User: The target is a bacterial ABM domain-containing protein: MLLQIYFKVSDENGRAFEEMFRDVYVPAMQVQEGYIGSRLLRLFSPEMHSEISARNTEFNYQMNLVFDTEENRRNWAASDEHSVAFPKAQALAEDVAWRAYDVAEEDSFK
The starting design is a 72-residue minibinder: QFPEDFEELSAEEQIDFLIEQLASLLVAVRRARESFRETGGGPEALAAFEARIRARMKALFRMLREVQEENR

Computed backbone of the complex, before any changes:
């Protein structure tokens, strides 16, 4: 399963947010059962979005979190580690939203 | 390797540093276990070591939560 978490982060807080993900959020998830992996994504500039005809959004950061099951993701969300990590992410952000997905199909092309 | 000014760090900063060191070790142990699995080895000692690292990291996160609650 995939959880997408969208964050609105000021330019002033961008570096701190990236460092917090690496130094706190990733270790907090690495101790969880069923954690597969994650990515922190930074939105392209408005100029780059215009060049590719992409829709703009106020959410300039996104976490993609991958767990083997929704049950294990819920266990993560209820964990002591999450109760440390998530408030640190919220403190650096002006807004947060999320969506959860089942992976319907997957391809790994090298 | 501890920073030279480790004792001058806040309790929260000290705990964050220790978590970071254990996280790096956890990654290394997991890579070693994956390598053994590919070669047909069965390293019970590595599995036990990984479990101990995870347990220590969980304890440090609990301490960090307690420090954060006291500072609020």
């Amino acid at each position: 399963m995939l959880l997408q978490i969208y964050f609105k982060v000021s330019d002033e807080n961008g570096r701190a947010f990236e460092e917090m993900f690496r130094d706190v959020y990733v270790p907090a998830m690495q101790v969880q059962e069923g954690y597969i992996g994650s990515r922190l994504l930074r939105l392209f500039s408005p100029e780059m979005h215009s060049e590719i005809s992409a829709r703009n959004t106020e959410f300039n950061y996104q976490m993609n979190l991958v767990f083997d099951t929704e049950e294990n993701r819920r266990n993560w969300a209820a964990s002591d580690e999450h109760s440390v990590a998530f408030p640190k992410a919220q403190a650096l952000a002006e807004d947060v939203a999320w969506r959860a997905y089942d992976v319907a199909e997957e391809d790994s092309f090298k | 390797q501890f920073p030279e000014d480790f004792e001058e760090l806040s309790a929260e900063e000290q705990i964050d540093f220790l978590i970071e060191q254990l996280a790096s070790l956890l990654v290394a142990v997991r890579r070693a276990r994956e390598s053994f699995r590919e070669t047909g080895g069965g390293p019970e000692a590595l599995a036990a070591f990984e479990a101990r690292i995870r347990a220590r990291m969980k304890a440090l996160f609990r301490m960090l939560r307690e420090v954060q609650e006291e500072n609020r």
Where do they meet?

Advisor: Two binder helices lie against a helical surface spanning target residues 23–31 and 80–88. Nonpolar Pro27, Ala28, Val31 and Val84 sit among charged Asp23, Asp80, Glu81 and Lys88. All structures and binding effects here are predictions from modelled interfaces, not measurements.

User: The first trial combines K58M and F61K in the binder's second helix. Lys58 touches target Val31 and pairs with Glu81, while Phe61 covers target Pro27, Ala28, Glu81 and Val84. What happens?

Advisor: The modelled interface deteriorates sharply, leaving no reliable pose. Removing a salt bridge and putting charge on a largely nonpolar patch could both contribute.

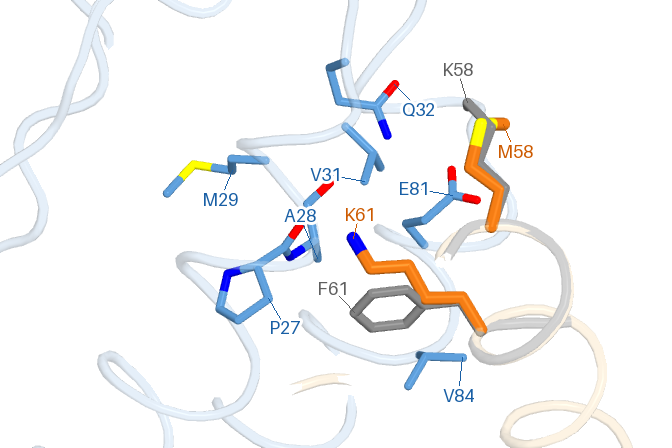
F61K and K58M overlaid on the earlier pose near target Pro27, Val31 and Glu81, with old side chains gray, new ones orange and target residues blue. Throughout, dashed lines are the polar contacts of just the one model drawn; the discussion ignores those that don't recur across predictions.

User: What about A23L, M57E, L64M and Q68M? Ala23 touches target Pro27, Met57 meets Pro27 and Val31, Leu64 meets Val84, and Gln68 grazes Val84 and Lys88.

Advisor: The set is predicted to be severely damaging, and the binder's placement becomes uncertain. Glu57 may suit nonpolar neighbours poorly, though no mutation is isolated.

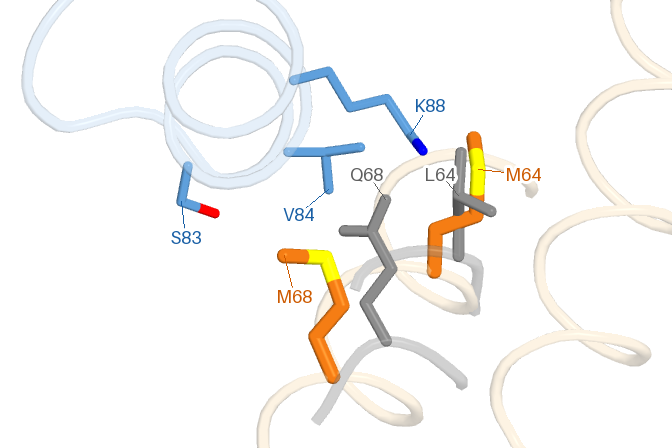
Q68M and L64M near target Val84 and Lys88.

User: And F61V with R65K? Phe61 spans the nonpolar patch; Arg65 pairs with target Asp80 and touches Val84.

Advisor: The modelled interaction gets much weaker, with no dependable pose. Lysine keeps the charge, so I suspect valine is too small to replace the ring.

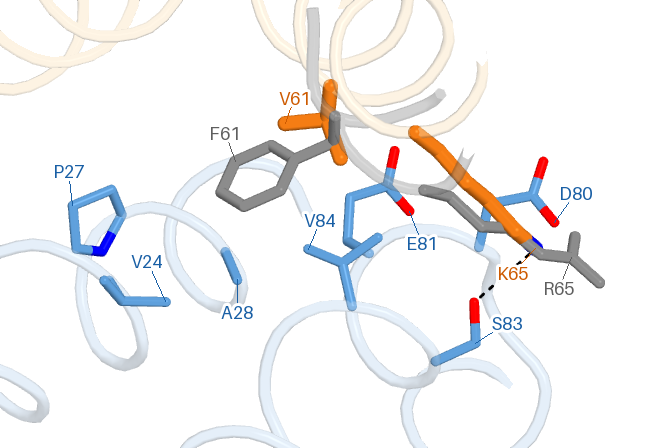
F61V and R65K near target Pro27, Asp80 and Val84.

User: Next come E20Y, M57K, F61K and R65W. Glu20 sits against the like-charged target Asp23; the others hold the nonpolar patch and Asp80.

Advisor: They are predicted to be very damaging, and no clear binding arrangement emerges. Any relief from repulsion is probably outweighed by two lysines facing nonpolar surface and the loss of Arg65's charge.

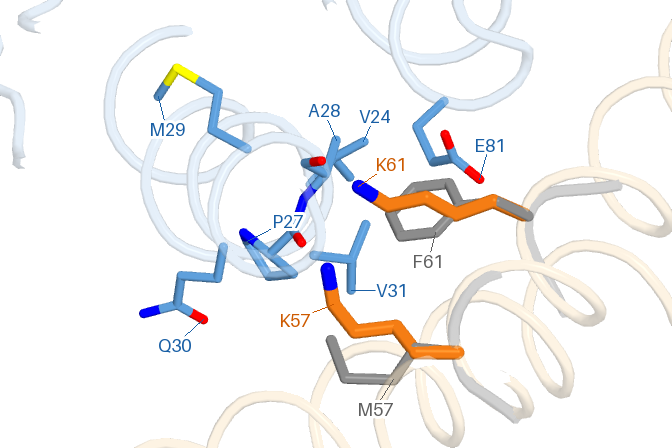
F61K and M57K overlaid on the earlier pose near target Pro27 and Val31.

User: How does R54K fare? Arg54 hydrogen-bonds to the backbone of target Gln30 and Val31.

Advisor: The modelled interface improves, and this becomes the working design. Lys54 rests against Val31 without those bonds, so the contacts don't readily explain the gain.

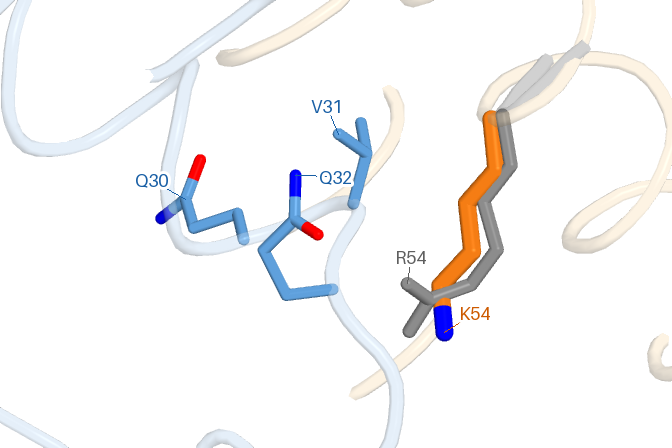
R54K near target Gln30 and Val31.

User: Now L26F, R62M, L64K and Q68N? Leu26 touches target Gln30, Arg62 meets Asp80, Leu64 meets Val84, and Gln68 skims Ser83, Val84 and Lys88.

Advisor: The modelled interaction weakens greatly. Phe26 and Met62 keep the same partners and Asn68 stays marginal, but Lys64 reaches target Val24, Val84 and Lys88. Repulsion from Lys88 is one plausible cause.

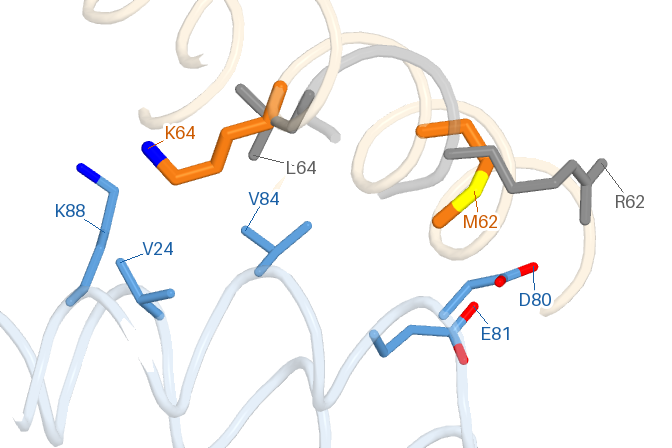
L64K and R62M near target Asp80, Val84 and Lys88.

User: What of M57R and Q68F? Met57 lies over target Pro27 and Val31, and Gln68 hardly reaches the target.

Advisor: The pair is predicted to be highly damaging, with no trustworthy pose. Charge at position 57 is again a suspect, although Phe68 could contribute.

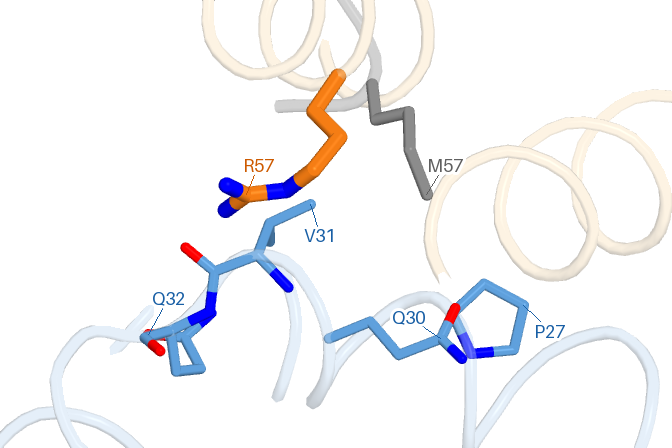
M57R overlaid on the earlier pose near target Pro27 and Val31.

User: Consider E20D, M57Q, K58Q and F61Y. Glu20 adjoins target Asp23, Lys58 pairs with Glu81, and Met57 and Phe61 cover the nonpolar patch.

Advisor: The modelled interface deteriorates badly, and the pose is unresolved. These mutations make the contact face more polar and remove a salt bridge, and either might hurt.

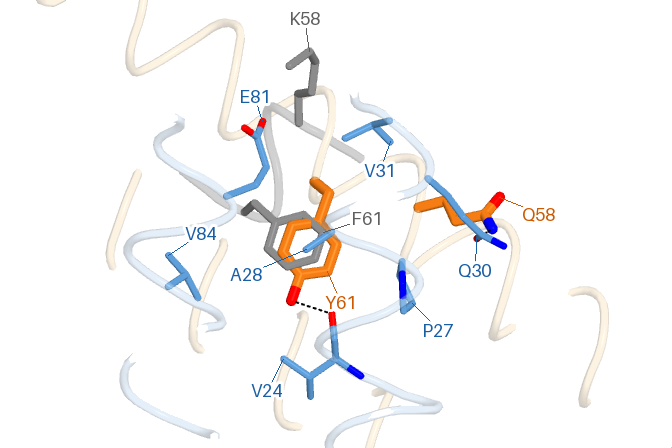
F61Y and K58Q near target Pro27, Val31 and Glu81.

User: What does V27P do? Binder Val27, in the first helix, only brushes target Gln30.

Advisor: The modelled interaction gets weaker. The proline makes no steady contact, binder Ile19 shifts from target Pro27 to Val24, and binder Glu12 loses its salt bridge with Lys88. Proline lacks a backbone hydrogen-bond donor and probably distorts the helix.

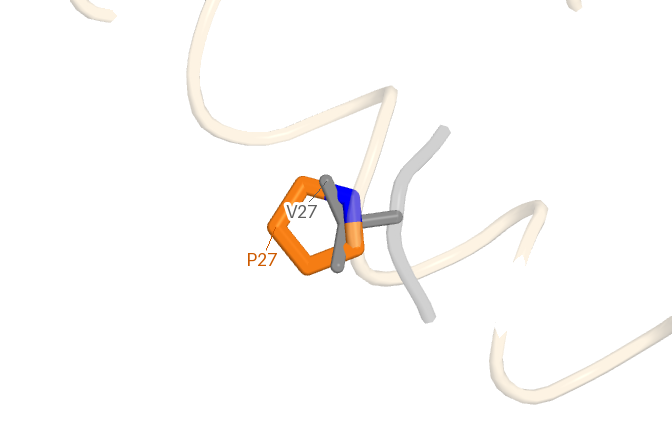
V27P, with the old binder overlaid on the new pose and no target residue close enough to draw.

User: And L26S with R65K? Leu26 leans on target Gln30, while Arg65 pairs with Asp80 and touches Val84.

Advisor: This is predicted to be advantageous, and both join the working design. Ser26 hydrogen-bonds to Gln30 and touches target Pro27, while Lys65 keeps the salt bridge. Binder Ile19 moves to target Val24, Glu20 leaves Asp23, and Glu12 loses Lys88. The new bond and reduced repulsion may help, though neither mutation earns the credit alone.

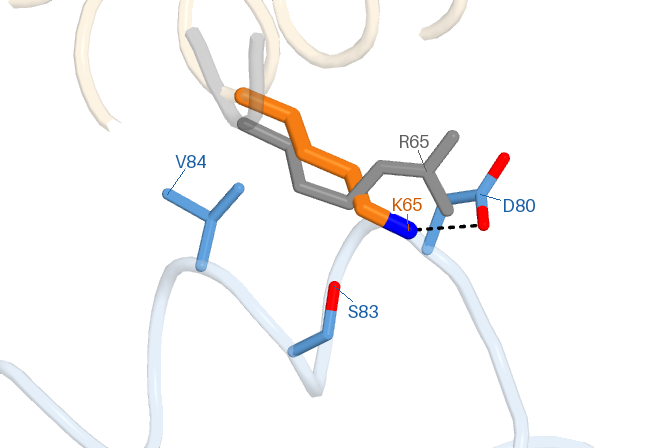
R65K near target Asp80, Ser83 and Val84.

User: What about M57Q alone, replacing the methionine against target Pro27 and Val31?

Advisor: The modelled interface deteriorates. Gln57 keeps Val31 and hydrogen-bonds to target Gln30, but loses Pro27, and binder Ser26 loses its own bond to Gln30. Trading one hydrogen bond for another apparently cannot repay the lost nonpolar packing.

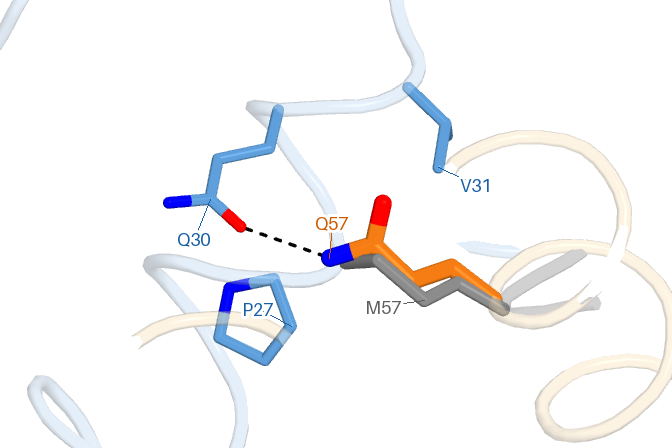
M57Q near target Pro27, Gln30 and Val31.

User: And K58W? Lys58 currently rests on target Val31.

Advisor: It is predicted to be damaging. Trp58 also touches Val31, so the contacts leave this unexplained; losing positive charge near target Glu81 may matter.

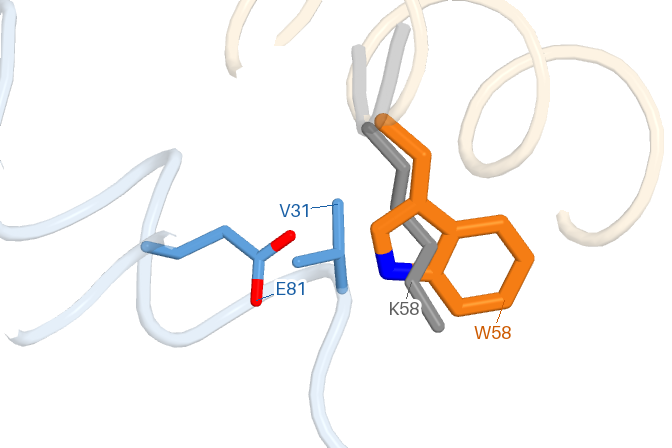
K58W near target Val31 and Glu81.

User: Next are L22V, A23S, V67I and Q68M. Leu22 grazes target Asp23 and Pro27, Ala23 touches Asp23, Val67 has no steady partner, and Gln68 skims Val84 and Lys88. What follows?

Advisor: The modelled interaction gets stronger, and the working design takes all four. Val22 settles against Pro27, Ser23 hydrogen-bonds to Asp23, and Met68 lies against Val84 and Lys88, while Ile67 stays clear. Binder Arg62 gains a salt bridge with target Asp80, Ile19 reaches Lys88, and Lys65 trades Val84 for Ser83. Firmer contacts around the rim probably share the credit.

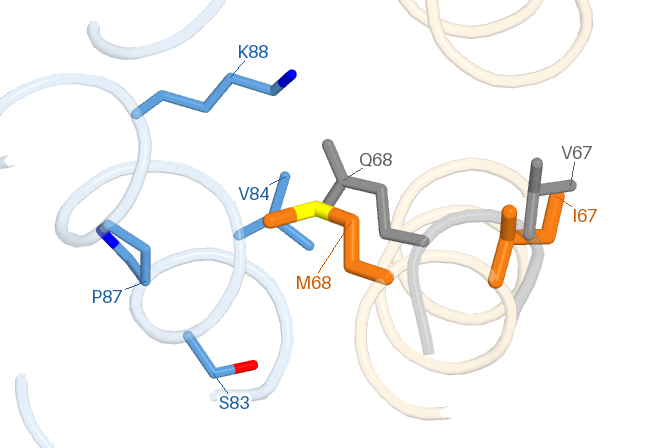
Q68M and V67I near target Val84 and Lys88.

User: How about V22S, M57H, R62L and K65Y? Val22 and Met57 touch target Pro27, Met57 also meets Val31, and Arg62 and Lys65 pair with Asp80.

Advisor: The modelled interface deteriorates drastically, without a credible pose. Removing both of Asp80's charged partners while making Pro27's neighbours polar likely costs too much.

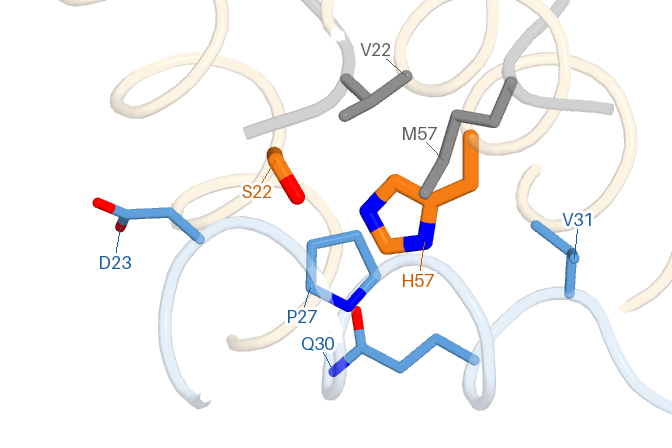
M57H and V22S near target Pro27 and Val31.

User: And F2L with L64M? Phe2, in a loop, has no steady target contact; Leu64 touches target Val84.

Advisor: They are predicted to be tolerated, with essentially no change, and are not kept. Leu2 stays clear, Met64 preserves the nonpolar contact, and binder Met68 shifts from target Lys88 to Pro87.

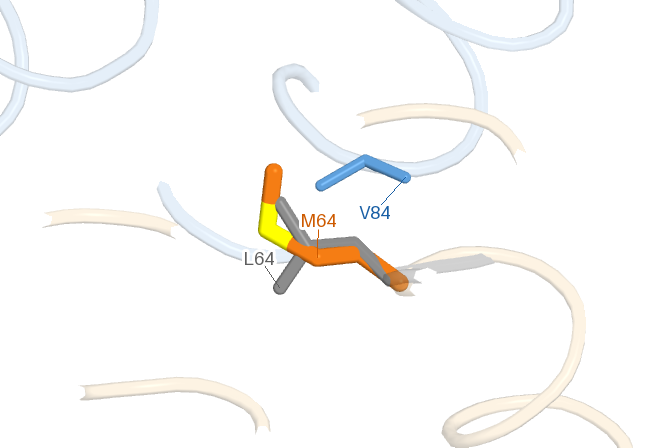
L64M near target Val84.

User: What about L64M by itself, at that Val84 contact?

Advisor: The modelled interaction is about unchanged, so Leu64 stays. The contacts match the previous trial, suggesting that either nonpolar side chain serves and F2L matters little.

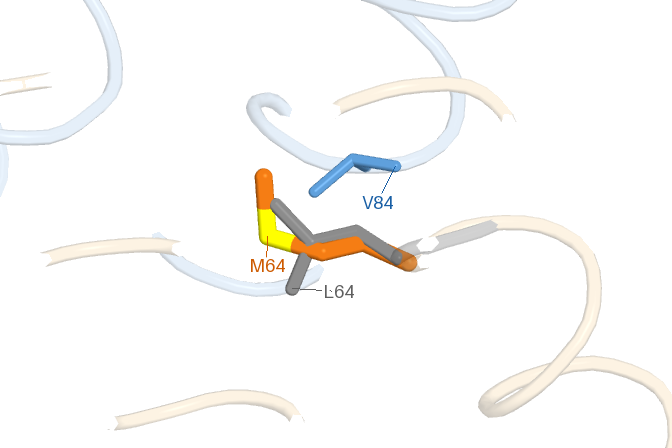
L64M alone beside target Val84.

User: Now I19A, K58R, K65A and M68F? Ile19 touches target Val24 and Lys88, Lys58 meets Val31, Lys65 holds Asp80 and Ser83, and Met68 meets Val84 and Lys88.

Advisor: The modelled interaction becomes far weaker. Arg58 adds a hydrogen bond to Val31's backbone and Phe68 keeps both partners, but Ala19 loses contact and Ala65 forfeits the salt bridge. The two truncations are the likeliest causes.

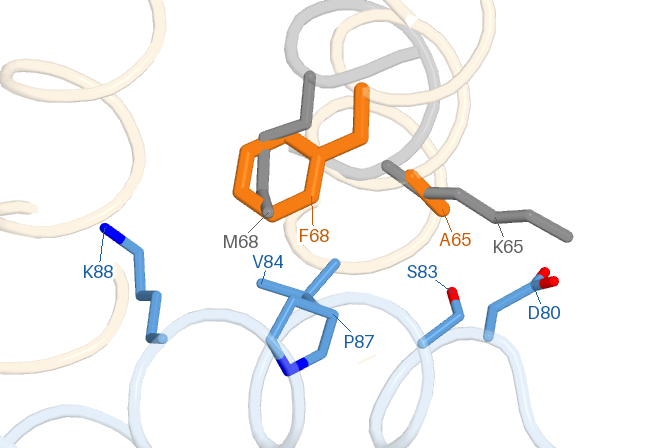
M68F and K65A near target Asp80, Val84 and Lys88.

User: Which design is best overall?

Advisor: The one carrying L22V, A23S, L26S, R54K, R65K, V67I and Q68M, whose modelled interface is confident and much better than the starting one: QFPEDFEELSAEEQIDFLIEQVSSLSVAVRRARESFRETGGGPEALAAFEARIKARMKALFRMLKEIMEENR

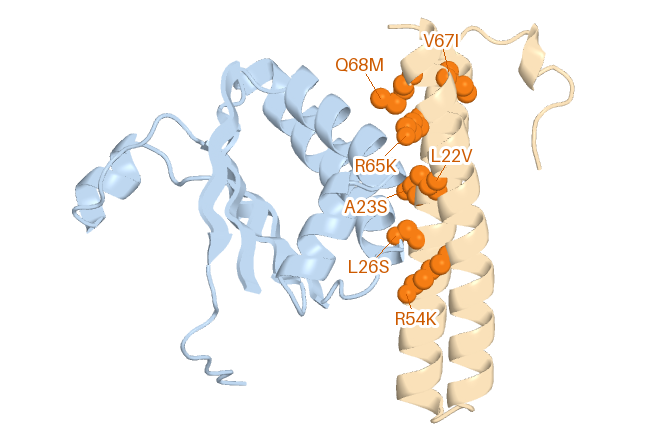
The final complex, with the target pale blue, the binder pale orange and side chains that differ from the start as orange spheres.

User: What does this target want from a binder?

Advisor: The predictions favor a nonpolar centre, with binder Met57 and Phe61 covering target Pro27, Ala28, Val31 and Val84, flanked by Ile19, Val22, Met68 and leucine or methionine at 64. They favor positive side chains at binder positions 62 and 65 for target Asp80, and lysines at 54 and 58 beside Val31. Small hydrogen-bonding residues, binder Ser23 and Ser26, appear to suit target Asp23 and Gln30.

They disfavor polar replacements at binder position 57, tryptophan at 58 and proline within the first helix. On less direct evidence from combined mutations, avoid replacing Phe61, shortening Ile19, placing positive charge beside target Lys88, or stripping Asp80 of its partners.